Engineer: This site on a Campylobacterales dehydrogenase mixes greasy helix surfaces with acidic side chains. How does a minibinder cover the first while finding partners for the second?

The target sequence is: MDTKIRAYIYAFLSRIFSHEIDAKLLGDMKSNPDLLETIGERASKYILSKDNQTLLEELNIEYNYLFVMNNHPIESAVQDVKNEILVGLQNPVMQFYLNYGYDINLDASNLYVPDHIAIELGFMQKLVLGDEREAQITFAQTHLLSWIPPFLVSVKAMSHNPFYADVCDFAIEFLLEDYATNSQG

The starting binder, 69 residues long, is: MRRKRRLSPEEIEELREAGTSPATRARVRGIRNGGPRIRAFLKFFESIDDDEDDPDSIRNQHARLFRRR

Modelled complex:
């Protein structure tokens, strides 16, 4: 798979899971029906059949239901890290970043934790653009694939919104296929 | 963390069986194999008015948080 296309998919998924869809992103997706069809048929029919005000309201309610009220998309939260608040440097994913030669500017992030799904996907994008093949394989098997596919299966099972259901399905399969392709070497 | 070795094809398939549909697998393989959908993400990012230097840029919003030492 083309490096540029891989990097774009990681960037898109990172954005989708980081916070609610806004008016600009919705408009950009509506102007790109091929993207919507690639994500899924249900997502495509849903986004293209309703007005923007209705869509923004429904998508924002669903994001908050799925990722704010019920499922925190944070590796340490999903991996049952008991009552211990991992302050930056003690977080296992922070150790991965540092061991592979990366500093992270968390102060520039609205997410505040280094193991949020959007930040881990952003790190993979960084590795893809840097052509860091062994780091990509290792990060996927030790972090991304350790929690994200099972997490998104649970989120998909709770979803009442066709866009988020299809995005979860696409994200799971993309992560697995990308890893399978890159580890075949 | 605990997976220091590469996942086998069987382990990958177990994760797929837990949660993905055959239709989604076909779409993603079409992207990998250079099918008609390979350009959808390329077209999307080339068509949007998005400045890489903007902190809210979807091209690199979270990748830009990382700096190689």
């Amino acid at each position: 798979m083309d490096t540029k296309i891989r990097a774009y998919i990681y960037a898109f998924l990172s954005r989708i899971f980081s916070h609610e869809i806004d008016a600009k992103l919705l408009g950009d997706m509506k102007s790109n029906p091929d993207l919507l069809e690639t994500i899924g048929e249900r997502a495509s029919k849903y986004i293209l059949s309703k007005d923007n005000q209705t869509l923004l309201e429904e998508l924002n309610i669903e994001y908050n239901y799925l990722f704010v009220m019920n499922n925190h998309p944070i590796e340490s939260a999903v991996q049952d890290v008991k009552n211990e608040i991992l302050v930056g440097l003690q977080n296992p994913v922070m150790q991965f970043y540092l061991n592979y030669g990366y500093d992270i500017n968390l102060d520039a992030s609205n997410l505040y934790v280094p193991d949020h799904i959007a930040i881990e996907l952003g790190f993979m994008q960084k590795l893809v653009l840097g052509d860091e093949r062994e780091a990509q394989i290792t990060f996927a098997q030790t972090h991304l694939l350790s929690w994200i596919p099972p997490f998104l299966v649970s989120v998909k099972a709770m979803s009442h919104n066709p866009f988020y259901a299809d995005v979860c399905d696409f994200a799971i399969e993309f992560l697995l296929e990308d890893y399978a392709t890159n580890s075949q070497g | 963390m605990r997976r220091k070795r590469r996942l086998s094809p069987e382990e990958i398939e177990e994760l797929r069986e837990a949660g993905t549909s055959p239709a989604t697998r076909a779409r993603v393989r079409g992207i990998r194999n250079g099918g008609p959908r390979i350009r959808a993400f390329l077209k999307f990012f080339e068509s949007i008015d998005d400045d890489e230097d903007d902190p809210d840029s979807i091209r690199n919003q979270h990748a830009r948080l990382f700096r190689r030492r």

Analyst: Each mutation to the binder probes that balance. The structures and binding outcomes here are all computed, and none is measured.

Engineer: The binder's V28, in helix 2, rests on target F170, E173 and E177. How would V28->F change the interaction?

Analyst: It likely wouldn't change the predicted binding, so valine stays. The ring adds target F174, but binder I31 loses target F170, which may cancel the gain.

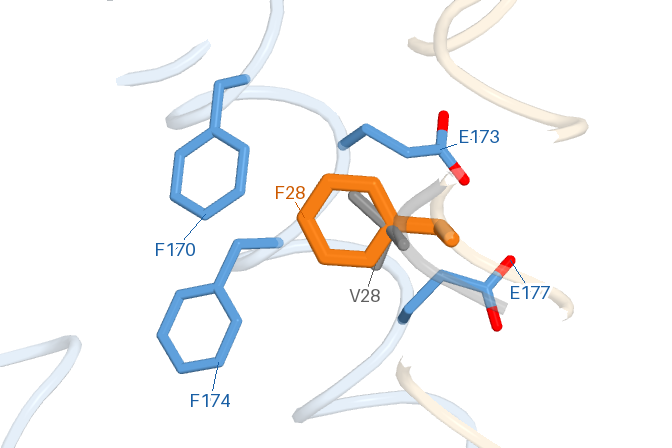
V28->F beside F170, E173, F174 and E177, with the old side chain gray, the new one orange and target residues blue. Dashes in these pictures mark polar contacts in a single prediction; the discussion ignores those that don't recur across predictions.

Engineer: In helix 4, H62 hydrogen-bonds to target S14 and touches L111, A118 and I119. Could H62->Y boost binding?

Analyst: Yes, the model favors it, and this becomes the best design so far. Tyrosine keeps those hydrophobic neighbors and hydrogen-bonds to target S18 instead. Its longer ring probably fills the space better.

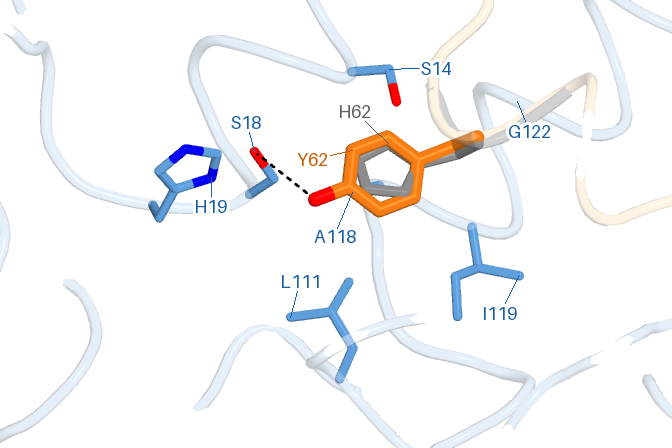
H62->Y among target S14, S18, L111, A118 and I119.

Engineer: L65, in the same helix, lies against target A108, S109 and I119 and shares a backbone hydrogen bond with N105. What would you expect from L65->S?

Analyst: Probably weaker binding, by the prediction, so leucine stays. The backbone bond survives but the side-chain packing disappears. Serine seems too small and polar for this patch.

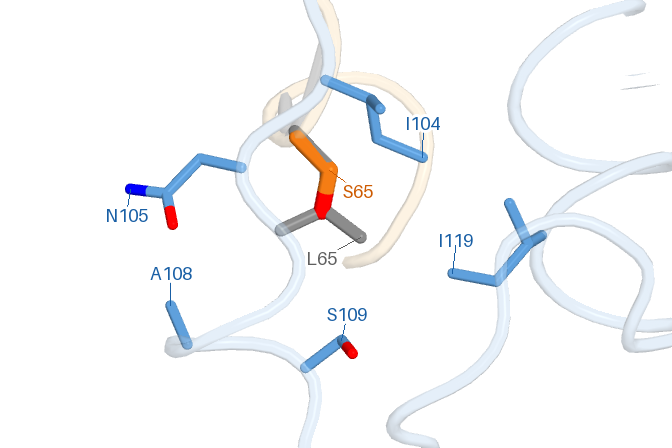
L65->S near target N105, A108, S109 and I119.

Engineer: I12 in helix 1 contacts target Y179, and R37 in helix 3 contacts target E37 and T38. Is the I12->A, R37->Q design worse than the best design so far?

Analyst: No, it is predicted to be equivalent, and neither is kept. Alanine only grazes target L176, while glutamine retains T38. Neither original side chain looks essential, though other contacts shift and could compensate.

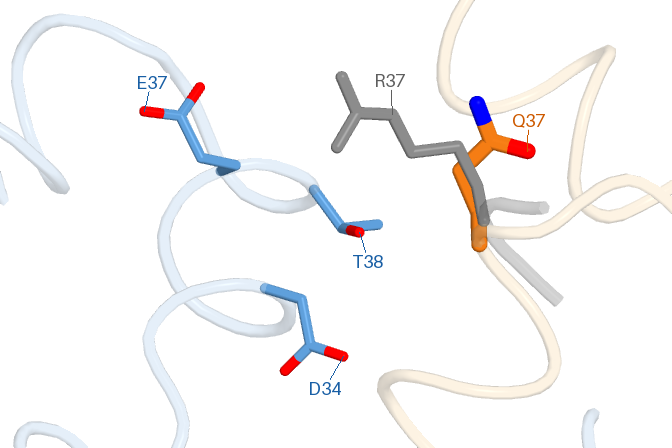
R37->Q beside target D34, E37 and T38.

Engineer: F45, in helix 3, sits on target Y8 and F12. Does F45->L make a weaker binder?

Analyst: Yes, a weaker one in the model, so it is dropped. Leucine reaches only Y8, suggesting that it takes the broad ring to span both aromatics.

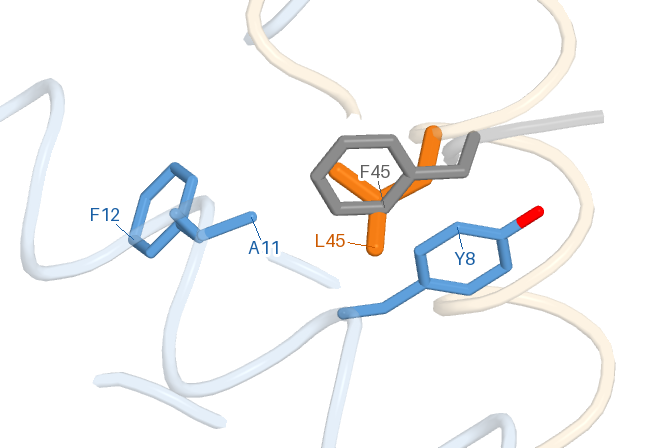
F45->L with target Y8, A11 and F12.

Engineer: Its neighbor F44 nestles among target F12, D28, M29, N32 and L35. R68, in the binder's strand, touches target Y102 and forms a salt bridge with E132. How would F44->L with R68->E change the interaction?

Analyst: They are predicted to weaken it, and both are discarded. Leucine holds only F12, and glutamate puts a negative charge near E132. Lost packing, repulsion or both could be responsible.

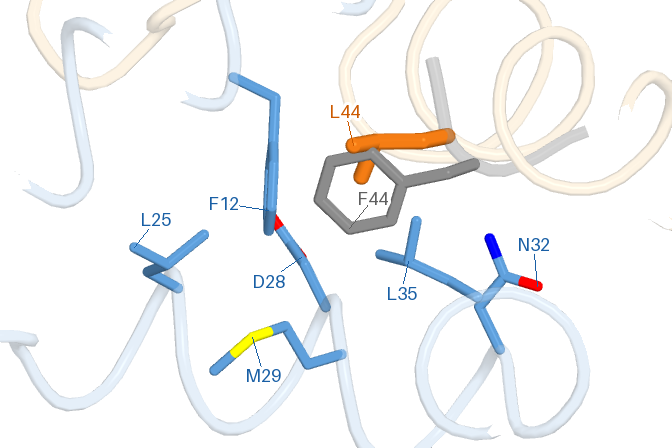
F44->L among target F12, D28, M29, N32 and L35.

Engineer: F41, also in helix 3, meets target I9, F12, L35 and F170. Could F41->H strengthen binding?

Analyst: No, predicted binding falls sharply, so it is rejected. Histidine leaves those residues for target D34 and T38, hydrogen-bonding to T38. A polar ring probably suits this oily pocket poorly.

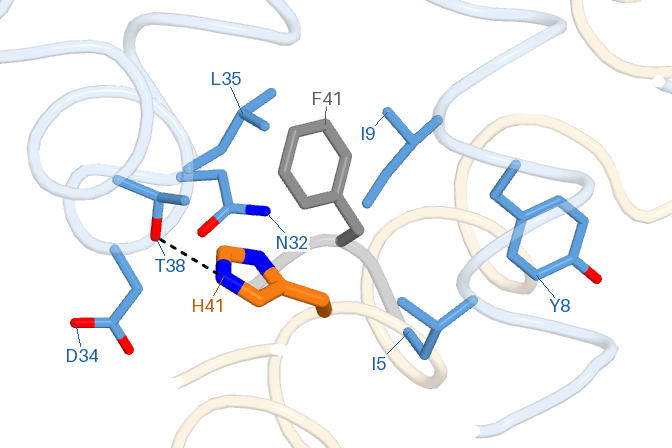
F41->H near target I9, D34, L35 and T38.

Engineer: Back to R68, with its target partners Y102 and E132. What would R68->S do to binding?

Analyst: Probably nothing, as modelled, so arginine remains. Serine keeps Y102 and loses the salt bridge, which therefore seems dispensable. That still leaves open whether glutamate's repulsion mattered earlier.

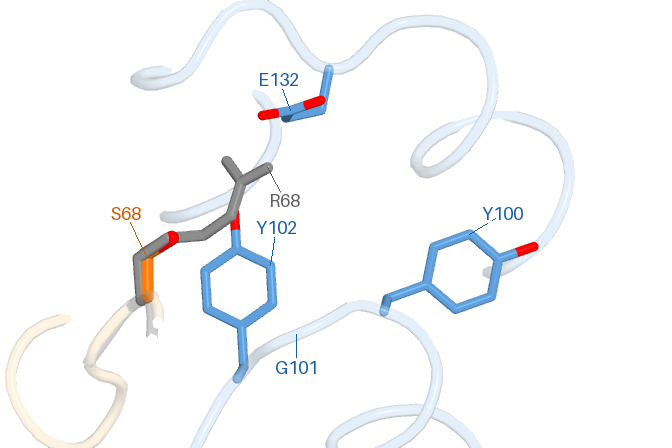
R68->S beside target Y102 and E132.

Engineer: I38, in helix 3, leans on target I5. Is the I38->A design a worse binder?

Analyst: No, it is predicted to be better, and becomes the best design so far. Alanine still touches I5, while binder I12 and L15 pick up target L176 and P149, respectively. Less bulk may let the helices settle differently, though the local contacts don't explain the gain.

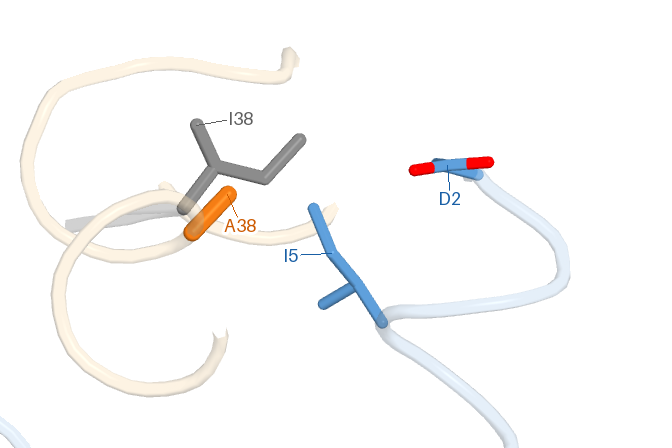
I38->A next to target D2 and I5.

Engineer: A18, in helix 1, has no lasting target contact, and F41 now touches target I9, F12, L35, T38 and F170. Does A18->R with F41->I make a weaker binder?

Analyst: Not weaker; stronger, in fact, by the prediction, so both join the best design so far. Arginine just brushes target V153, and isoleucine shifts to target I5, Y8 and I9. Unlike histidine, it keeps this position hydrophobic, which may matter, but neither mutation can be credited alone.

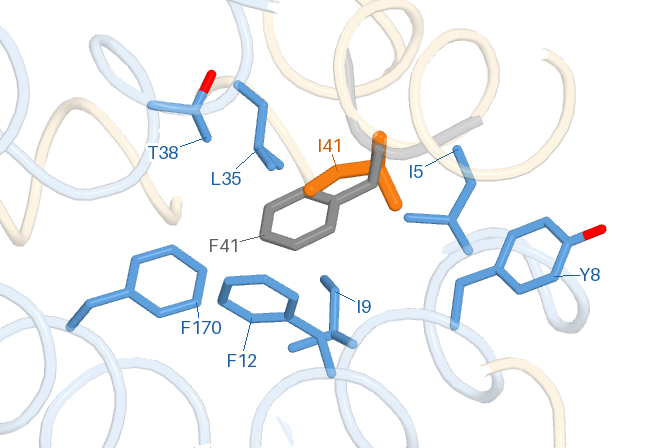
F41->I among target I5, Y8, I9, F12, L35 and F170.

Engineer: Next along helix 3, L42 covers target K4, I5 and Y8. How would L42->I change the interaction?

Analyst: Predicted binding hardly moves, so leucine stays. Isoleucine keeps only I5, but a new salt bridge from binder E46 to target K4 may offset that.

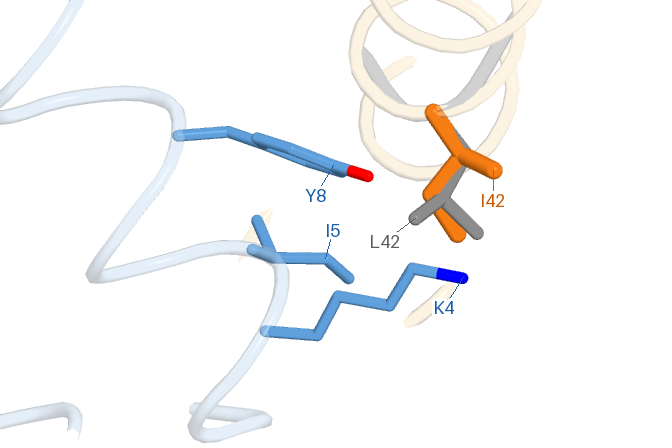
L42->I beside target K4, I5 and Y8.

Engineer: R16, in helix 1, lies along target E173 and L176, with salt bridges to E173 and E177. R37 still touches target E37 and T38. Could R16->H with R37->L boost binding?

Analyst: No, the model expects reduced binding, and neither is kept. Histidine retains the packing but loses both salt bridges, while leucine touches only T38. Losing positive charge at this acidic patch is a plausible cause, though the pairing prevents certainty.

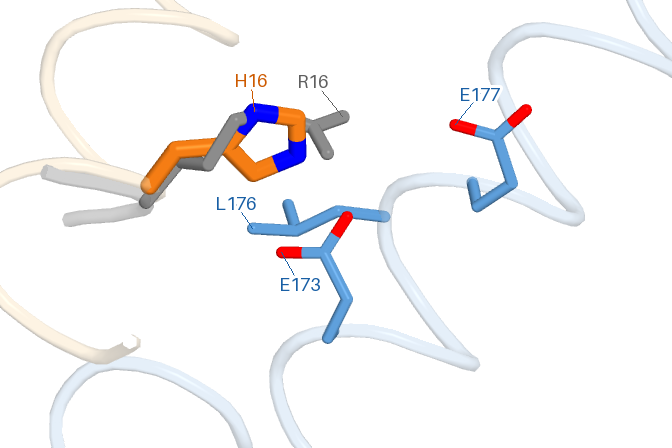
R16->H facing target E173, L176 and E177.

Engineer: A40, in helix 3, touches target D34. Y62 contacts target S14, L111 and A118 and hydrogen-bonds to S18. What do you expect from A40->G with Y62->N?

Analyst: Probably weaker binding in the model, so both are dropped. Glycine scarcely reaches target D34 and L35, and asparagine trades tyrosine's partners for target G122 and a hydrogen bond to Q125. Losing the ring could be costly, and glycine may also loosen the helix.

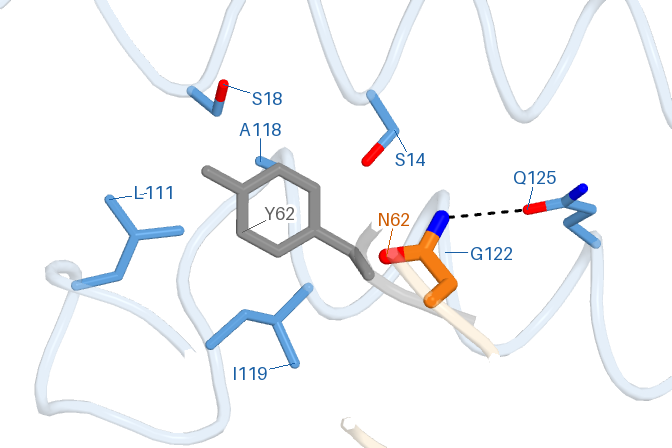
Y62->N amid target S14, S18, L111, A118, G122 and Q125.

Engineer: K43, in helix 3, forms a salt bridge with target D34. Is the K43->Y design worse than the best design so far?

Analyst: No, their predicted binding is equivalent, and lysine stays. Tyrosine gives up the bridge and only skims target N32, so this charge pair apparently adds little.

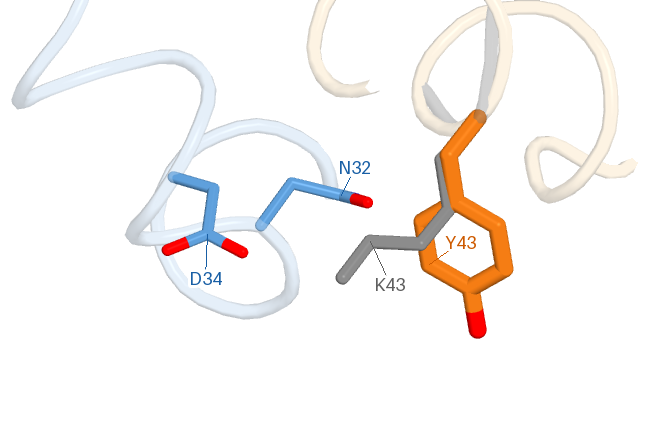
K43->Y near target N32 and D34.

Engineer: R32, in helix 2, touches target M1 and forms a salt bridge with E177. Does R32->K weaken the binder?

Analyst: Not weaker, just equivalent in the prediction, so arginine is retained. Lysine loses M1 but preserves the bridge and hydrogen-bonds to target T181. Either positive side chain seems to serve.

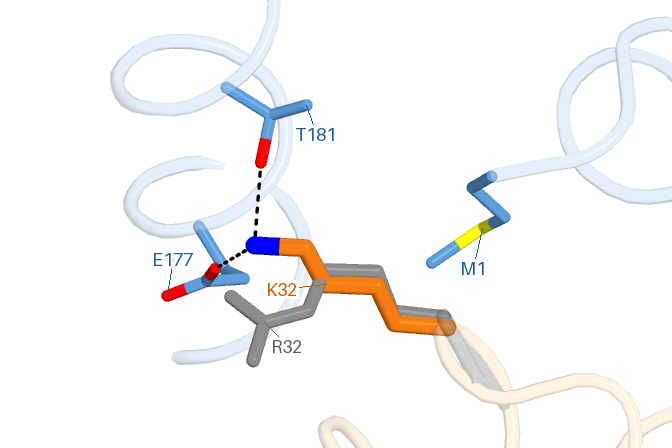
R32->K with target M1, E177 and T181.

Engineer: Binder R18 brushes target V153, and binder R37 rests on target E37 and T38. How would R18->Y with R37->F change the interaction?

Analyst: They would weaken it, according to the model, and are discarded. Tyrosine finds no steady partner, while phenylalanine keeps both of its own. Removing two positive charges opposite an acidic target might hurt, but the contacts don't settle it.

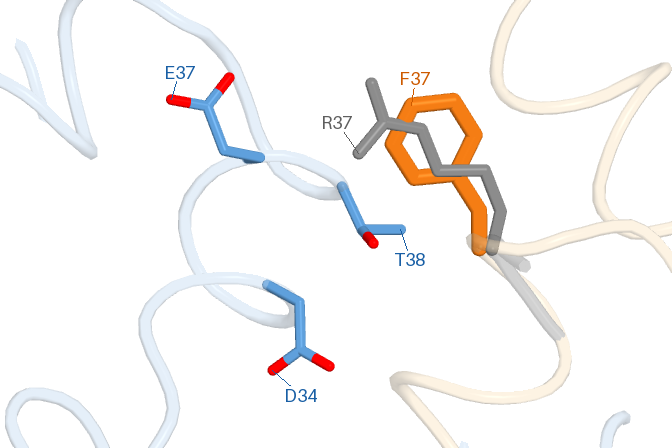
R37->F beside target D34, E37 and T38.

Engineer: Which design comes out best overall?

Analyst: The one carrying H62->Y, I38->A, A18->R and F41->I. It is predicted to bind far better than the start, with a confidently modelled interface.

Its sequence is: MRRKRRLSPEEIEELRERGTSPATRARVRGIRNGGPRARAILKFFESIDDDEDDPDSIRNQYARLFRRR

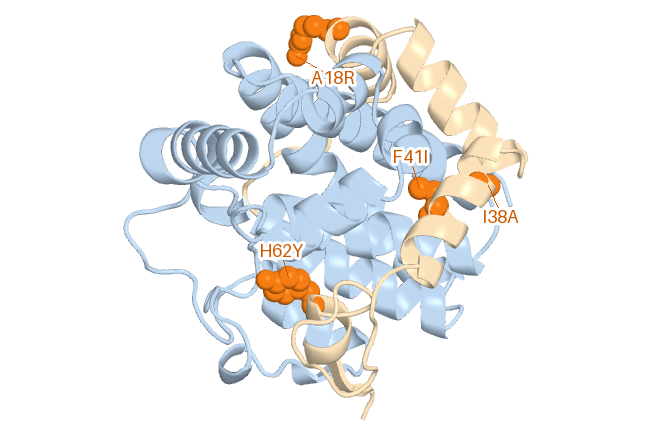
The whole final complex, with the target pale blue, the binder pale orange and side chains that differ from the start as orange spheres.

Engineer: So what does this target want from a binder?

Analyst: The predictions favor a hydrophobic face on helix 3: a nonpolar residue at binder position 41, a small one at 38, and phenylalanine at 45 and probably 44, over the target's Y8 and F12 region. On helix 4 they favor tyrosine at 62, reaching target S18, and leucine at 65. Binder F66 also packs widely around target Y102 and F123, though it was never varied.

Positive side chains at binder 16 and 32 complement target E173 and E177, with less certain evidence that they are required, while the salt bridges from 43 and 68 each look optional. The predictions argue against polar residues at 41 or 65 and against shrinking the ring at 45. More tentatively, since these came in pairs, they disfavor smaller residues at 44 or 62, greasy ones at 37, and a negative charge facing target E132.